# A nanobody against a tetratricopeptide repeat protein

The starting design is a nanobody (VHH) of 122 residues, modelled against a largely helical tetratricopeptide repeat protein from Gammaproteobacteria, or possibly one domain of it. Nothing here is measured: the structures and all effects on binding are computed predictions.

Target sequence: AYKQGNISQALALYAPLAQQSGAQGASAKLFRADVLRHNKDLPQAEQTLRSLLNDDPQNAAARENLYYVLREQNKSAEAQAMLQT

Starting nanobody: QVQLQESGGGLVQAGGSLRLSCAASGNSISINHSGWYRQAPGKEREFVAGILRSGGLIYADSVKGRFTISRDNAKNTVYLQMNSLKPEDTAVYYCAVVRMSGLGRGYINVYWGQGTQVTVSS

The two are predicted to dock like this:
Amino acid sequence: AYKQGNISQALALYAPLAQQSGAQGASAKLFRADVLRHNKDLPQAEQTLRSLLNDDPQNAAARENLYYVLREQNKSAEAQAMLQT
Amino acid sequence: QVQLQESGGGLVQAGGSLRLSCAASGNSISINHSGWYRQAPGKEREFVAGILRSGGLIYADSVKGRFTISRDNAKNTVYLQMNSLKPEDTAVYYCAVVRMSGLGRGYINVYWGQGTQVTVSS
């Protein structure tokens, strides 16, 4: 085993799949958002999750992740709205 | 940190099956994203299948319906069940793990195993 990577390499792993519709595209966007949030790139994480929800408004994982991203940005009212259906 | 060891490769006839394993140490796979990639001679490494820490599954179109990725968190191992193998599946298969540390900004690393050869004869 060998170590190779940084945030750029992590983001590249599923990047082509994030353009696909359906469950696999949604999973790729969730991956991207998770990496961005962990790196504290909260605006891009939010944008990625809102893009996912635009395509799939009932995606519970995306709503939950967006809640945390909004909380980390101190957008408490918007975060609370993610908990409501 | 993360050490990855692939196993389960070998020679198999077209139509056959193999199960690849990726045993991880140094970090739990339950908190990481994991996947399989492959590289045939003269070609670039390509994505095969992934399993997110959330449990979400991703497959390349070329293997969808034939391959299944899974994990066993207790054994800290990721699996790739490969059915209906074709000669085009011949490649070195690599396990990859994205480690996501809670320590500070930018502590994200991609770890690769050394690979296991899969050869599918016609």

Numbering runs sequentially along each chain, without an antibody numbering scheme.

The nanobody lies across a helical face with a hydrophobic middle. Its framework residues Tyr37, Phe47 and Trp112, together with Ile58 of CDR2, cover target Leu13, Tyr14 and Leu17. Binder His33, Leu52 and Val98 gather around target Phe31, beside a salt bridge from binder Arg53 to target Asp34. CDR3 stretches from target Val35 and His38 to the N-terminal loop.

Each mutant is built on the running best, initially this design, and compared with it. Replaced residues always belong to the binder, and the partners named for them belong to the target.

## The helical face and its margins

The first mutant is H33P + L52D. His33 in CDR1 rests on target Phe31 and hydrogen-bonds to Asp34, while Leu52 in CDR2 lies against Ser27 and Phe31. Predicted engagement of the target by this variant falls sharply, and no reliable binding geometry emerges. Proline cannot supply histidine's hydrogen bond, and aspartate brings a charge to an aromatic surface near an acidic residue. Either could be responsible.

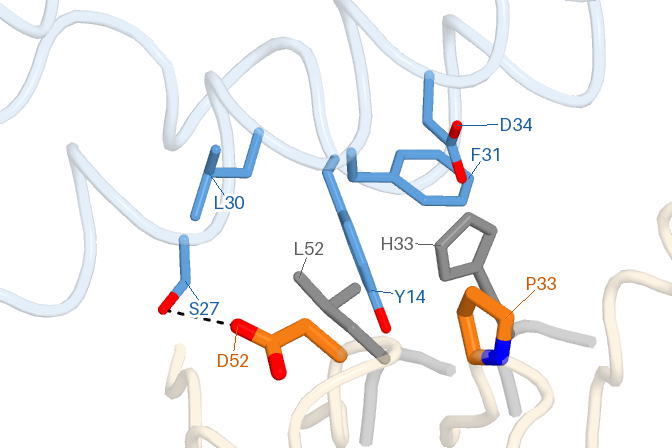
H33P + L52D near target Phe31 and Asp34, with old side chains in gray, new ones in orange and target residues in blue. Each close-up shows one of several predicted models, with close polar atoms joined by dashes; only those that persist from model to model count as bonds in the text.

V98Y + G106T alters CDR3, where Val98 sits against target Phe31 and Gly106 grazes Asn39. With both in place, predicted binding is weaker than for the running best. The complex is too uncertain to show new contacts. Tyrosine may be too large for valine's space, or threonine may restrict the loop.

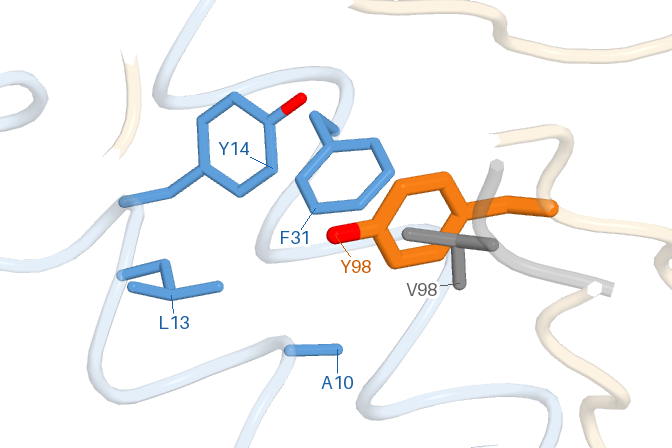
V98Y with target Ala10, Leu13, Tyr14 and Phe31.

In G35P + I108F, the CDR1 glycine only brushes target Tyr14, whereas Ile108 in CDR3 nestles against Val35 and His38. The expected consequence is weakened binding, and the model cannot place the nanobody with confidence. Proline may distort the backbone and the phenyl ring may crowd the helix, but this pair cannot separate the two effects.

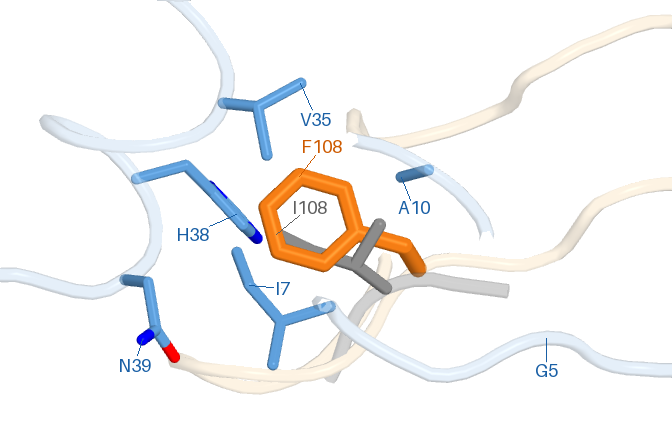
I108F among target Ile7, Ala10, Val35, His38 and Asn39.

V110H changes only the CDR3 valine that meets target Gly5, Gln9, Ala10 and Leu13. In predicted binding, the variant is impaired. With no dependable structure to inspect, the likely explanation is that a polar, rigid ring suits this largely nonpolar patch less well than an aliphatic side chain.

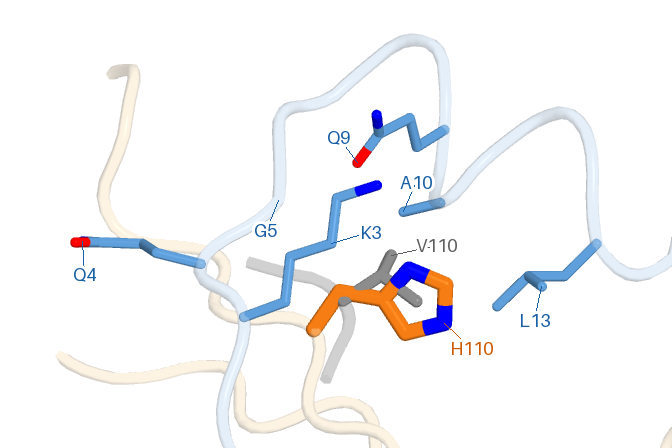
V110H beside target Gly5, Gln9, Ala10 and Leu13.

## CDR2 and CDR3 against the helices

I58K + Y111W pairs a central position with a peripheral one. Ile58 fits among target Tyr14, Leu17, Gln24, Ser27 and Ala28, while Tyr111 in CDR3 scarcely reaches Lys3. Modelled engagement drops steeply, leaving the binding mode unresolved. Burying a lysine charge in an uncharged pocket is the more plausible cause, although tryptophan may contribute.

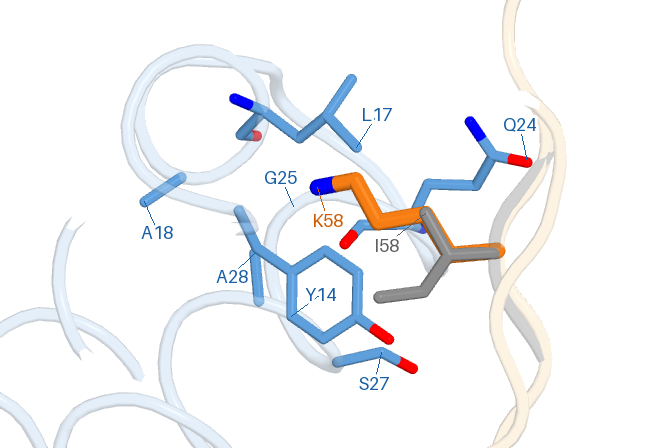
I58K near target Tyr14, Leu17, Gln24 and Ala28, with the variant laid onto the earlier design's pose.

The next mutant is I58N + Y59P + S101N + G106T. Besides the Ile58 pocket and the light Gly106 contact, it involves Tyr59 and Ser101, whose backbones hydrogen-bond to target Gln24 and His38, respectively. With these replacements, binding is predicted to be weaker than for the running best. No trustworthy arrangement is found. Asparagine makes the pocket residue polar and proline removes a backbone NH, both plausible costs.

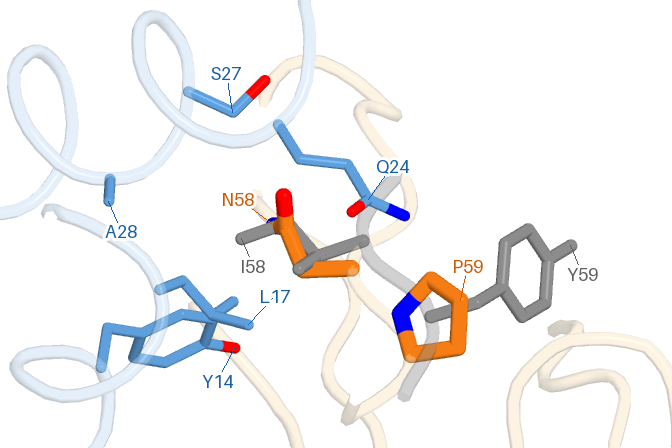
I58N + Y59P with target Tyr14, Leu17, Gln24, Ser27 and Ala28.

S34V + I58V + Y59F + Y107L revisits the same CDR2 pair. It also changes Ser34 in CDR1, whose backbone bonds to target Tyr14, and Tyr107 in CDR3, which skims His38. The predicted consequence is roughly preserved binding, and the running best stays. Val58 keeps Tyr14, Leu17 and Gln24 but falls short of Ser27 and Ala28, while binder Ile108 picks up Asn39. Both backbone hydrogen bonds survive, presumably because neither needs the original side chain.

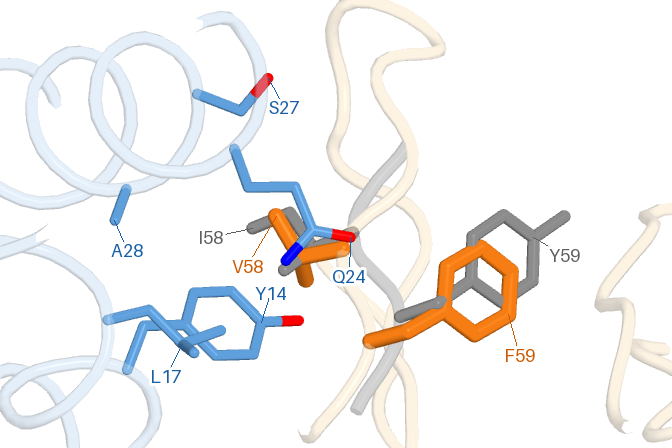
I58V + Y59F facing target Tyr14, Leu17, Gln24, Ser27 and Ala28.

Y59L + I108L puts leucine at the backbone contact with target Gln24 and at the site against Val35 and His38. The variant is computed to be impaired in binding, and its placement is uncertain. Leucine has isoleucine's volume but branches farther from the backbone, so shape may matter at 108. The replacement at 59 could also be the cause.

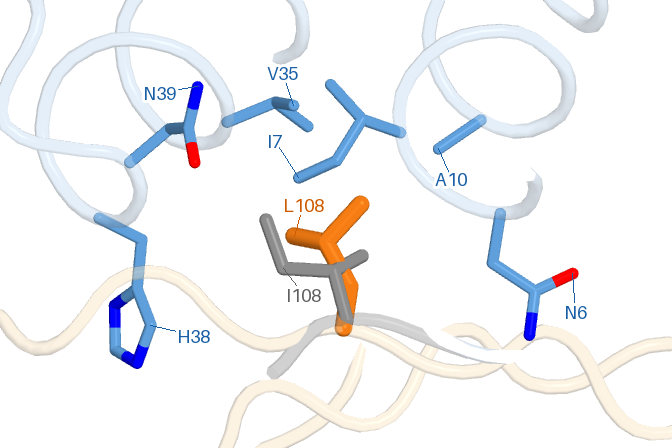
I108L near target Ile7, Val35, His38 and Asn39.

M100F + I108T changes both Met100, which lies along target Asp34, Val35 and His38, and the isoleucine that shares Val35 and His38. Predicted engagement persists essentially unchanged, so neither replacement is kept. Phe100 covers the same residues as methionine. Thr108 gives up its packing for a hydrogen bond to Asn39, which may offset the loss.

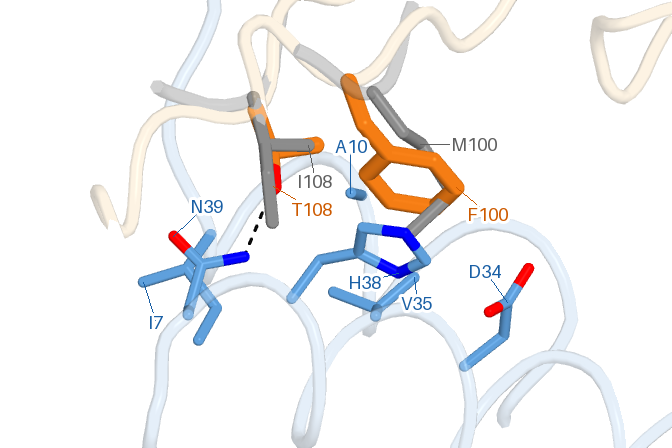
M100F + I108T along target Asp34, Val35, His38 and Asn39.

Y59V + V110L again involves the backbone bond to target Gln24, along with the valine on Gly5, Gln9, Ala10 and Leu13. With this pair in place, expected binding is about the same as for the running best, which is retained. Val59 maintains its bond. Leu110 keeps valine's partners and adds a backbone-to-backbone hydrogen bond with Gly5, suggesting room for a longer aliphatic residue.

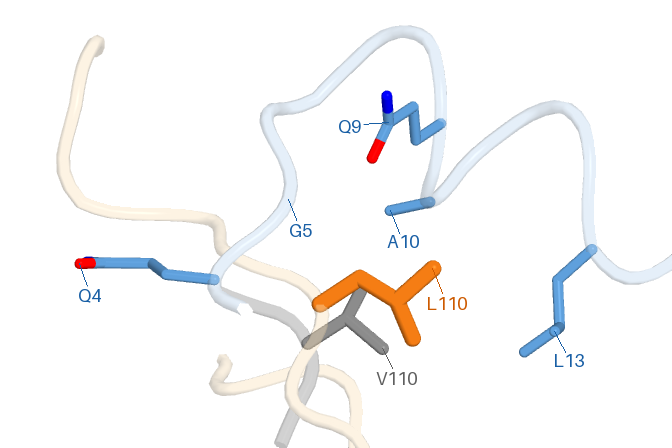
V110L with target Gly5, Gln9, Ala10 and Leu13.

L57T + I58L changes Leu57, in glancing contact with target Gln24 and Ser27, and its neighbour in the Tyr14 and Leu17 pocket. The predicted consequence is strengthened binding, and this mutant becomes the running best. Thr57 remains marginal, Leu58 has the same partners as isoleucine, and binder Val110 loses Leu13. These contacts do not explain the gain. Leucine may fit more comfortably, or threonine may suit an exposed position.

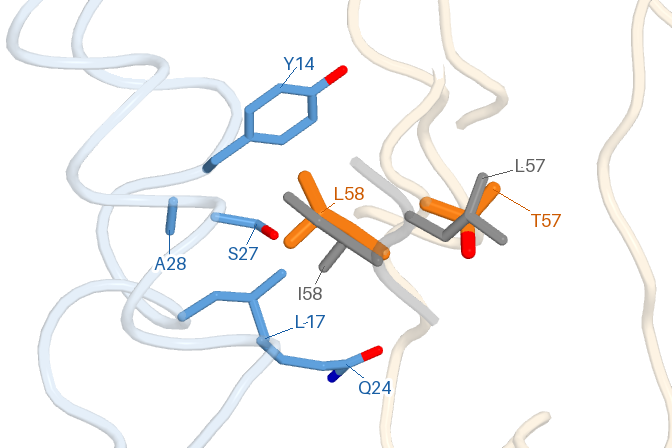
L57T + I58L beside target Tyr14, Leu17, Gln24, Ser27 and Ala28.

## The loops around Asp34, His38 and the N-terminus

H33Y + Y59L + R105H + G106Y spans all three CDRs. His33 engages target Phe31 and Asp34, and the Tyr59 backbone bonds to Gln24. Arg105 leans on Lys40, with Gly106 just reaching His38 and Asn39. In modelled binding, the variant is impaired. Tyr33 keeps Phe31 but not the Asp34 bond, Leu59 keeps its bond, His105 makes no lasting contact, and Tyr106 settles on His38. The nanobody shifts, gaining a bond from Trp112 to target Gln9 but losing the Arg53 salt bridge and the Ser34 and Phe47 contacts with target Tyr14. Those central losses probably outweigh the gains at the edge.

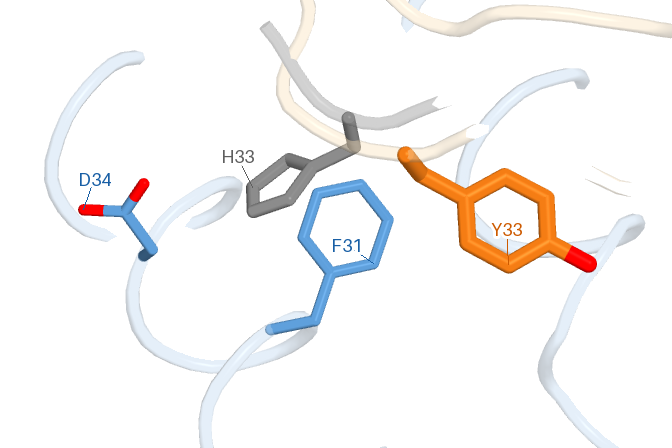
H33Y next to target Phe31 and Asp34.

L52S + M100L + G106H + N109D alters Leu52 on target Ser27 and Phe31, and Met100 on Asp34, Val35 and His38. Gly106 sits lightly by His38 and Asn39, as Asn109 does by Lys3. Predicted engagement wanes. Leu100 retains methionine's partners, His106 reaches Lys40, and Asp109 forms a salt bridge with Lys3, but Ser52 has no persistent partner. Uncovering Phe31 may cost more than an exposed salt bridge and other added contacts repay.

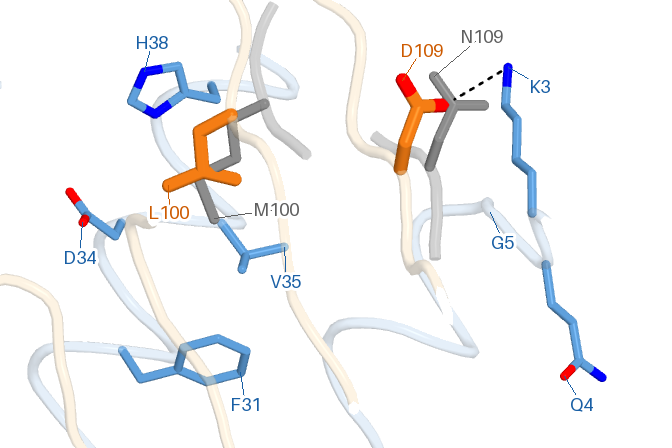
M100L + N109D with target Lys3, Asp34, Val35 and His38.

M100L + G106P + I108V + V110L is confined to CDR3. Met100 and Gly106 sit as just described, Ile108 touches target Ile7, Val35 and His38, and Val110 touches Gln9 and Ala10. With these replacements, predicted binding is stronger than for the running best, and all are carried forward. Leu100 holds Val35 and His38, Val108 exchanges Ile7 for Asn39, and Leu110 meets Gln9 and Leu13. Binder His33, Val98 and Tyr107 gain packing against Asp34, Ala10 and Asn39, respectively. Pro106 has no stable target contact and may instead stiffen the loop, though no single replacement can be credited.

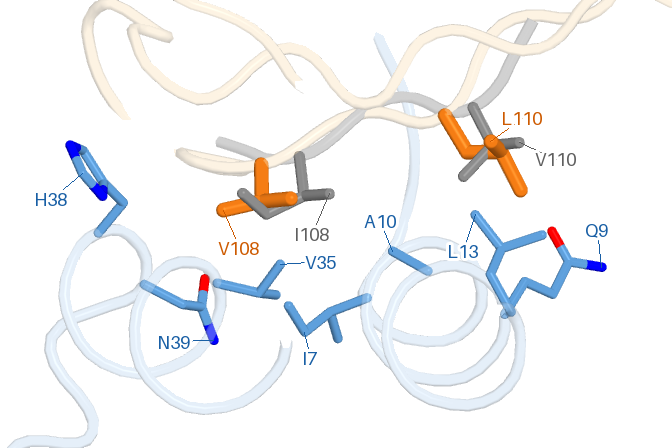
I108V + V110L with target Gln9, Leu13, Val35, His38 and Asn39.

S34H + P106I changes the serine whose backbone bonds to target Tyr14 and the proline that stands clear of the target. The computed consequence is weakened binding. His34 keeps the bond, Ile106 lies against His38, Asn39 and Lys40, and binder residues 110 to 112 gain contacts with the N-terminal loop. However, binder Tyr107 loses Asn39 and Lys40, and Val108 loses Asn39. CDR3 may be less well seated without proline, or histidine may be too bulky at 34.

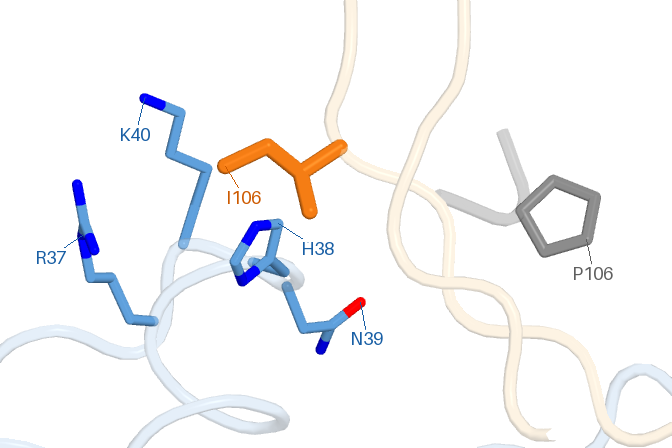
P106I by target His38, Asn39 and Lys40, with the old binder laid onto the new pose.

V108F replaces only the valine against target Val35, His38 and Asn39. Its predicted binding is severely impaired. Phe108 reaches Asn6, Ile7 and Ala10 and keeps Val35 and Asn39, but leaves His38. Meanwhile binder Val98 loses Ala10, Leu100 loses Val35 and Tyr107 loses Asn39, although Pro106 gains Lys40. The ring appears to wedge its neighbours off the target, consistent with the earlier result for G35P + I108F.

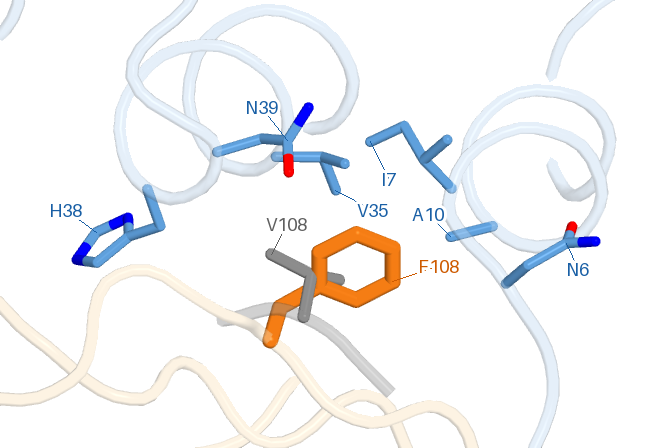
V108F among target Asn6, Ile7, Ala10, Val35, His38 and Asn39.

N109T changes a CDR3 asparagine that has no consistent target partner in the running best. Predicted engagement intensifies, and the replacement is kept. Thr109 packs against Gln4 in the target's N-terminal loop. Its beta-branched side chain may also favor an extended backbone, helping this stretch lie alongside that loop.

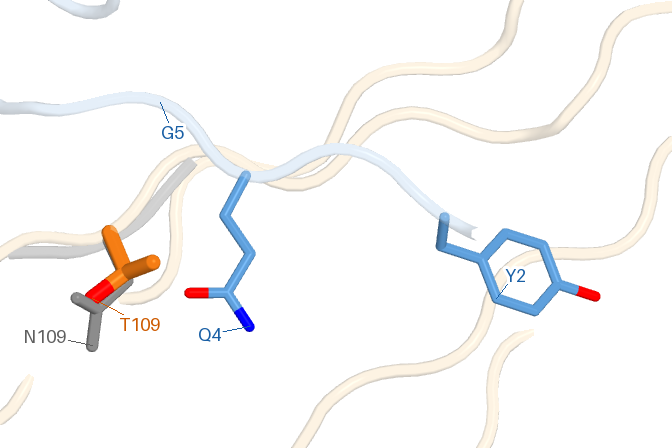
N109T near target Tyr2, Gln4 and Gly5.

## What the target wants from a binder

The best design overall carries L57T + I58L + M100L + G106P + I108V + N109T + V110L. It is predicted to bind far better than the start, with moderate confidence in the modelled interface.

Final nanobody: QVQLQESGGGLVQAGGSLRLSCAASGNSISINHSGWYRQAPGKEREFVAGILRSGGTLYADSVKGRFTISRDNAKNTVYLQMNSLKPEDTAVYYCAVVRLSGLGRPYVTLYWGQGTQVTVSS

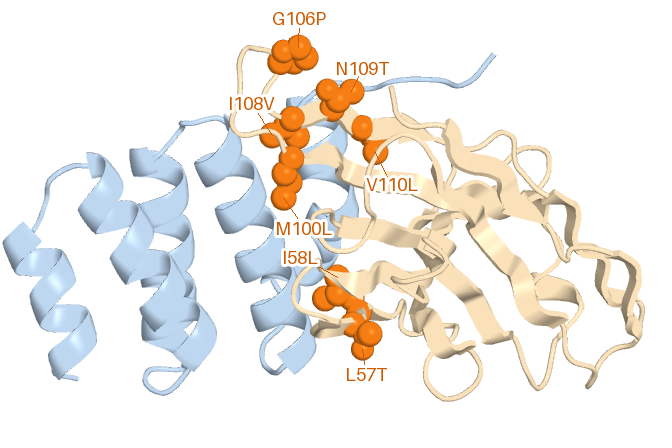
The whole final complex, with the target in pale blue, the binder in pale orange and side chains that differ from the start as orange spheres.

The predictions favor close hydrophobic cover of the helical face. Binder Leu58 fills the pocket by target Tyr14 and Leu17, Leu52 and Val98 cover Phe31, and the framework aromatics meet Leu13, Tyr14 and Leu17. Binder His33 and Arg53 provide polar partners for target Asp34. Positions 34 and 59 bond through their backbones and accept some side-chain variation.

In CDR3, the predictions favor a hydrophobic residue at 100 and a compact, beta-branched one at 108, against target Val35 and His38, with proline at 106 in the best combination. Threonine at 109 and an aliphatic residue at 110 suit the target's N-terminal end, where the final design has backbone hydrogen bonds from Leu110 to target Gly5 and from Trp112 to target Lys3.

The clearest things to avoid are phenylalanine at 108 and histidine at 110, each unfavorable on its own. Charged or polar residues at 52 and 58 also look unfavorable, though they appear only in combinations. Across these models, extra contacts at the rim do not appear to repay a disturbed fit against the helices.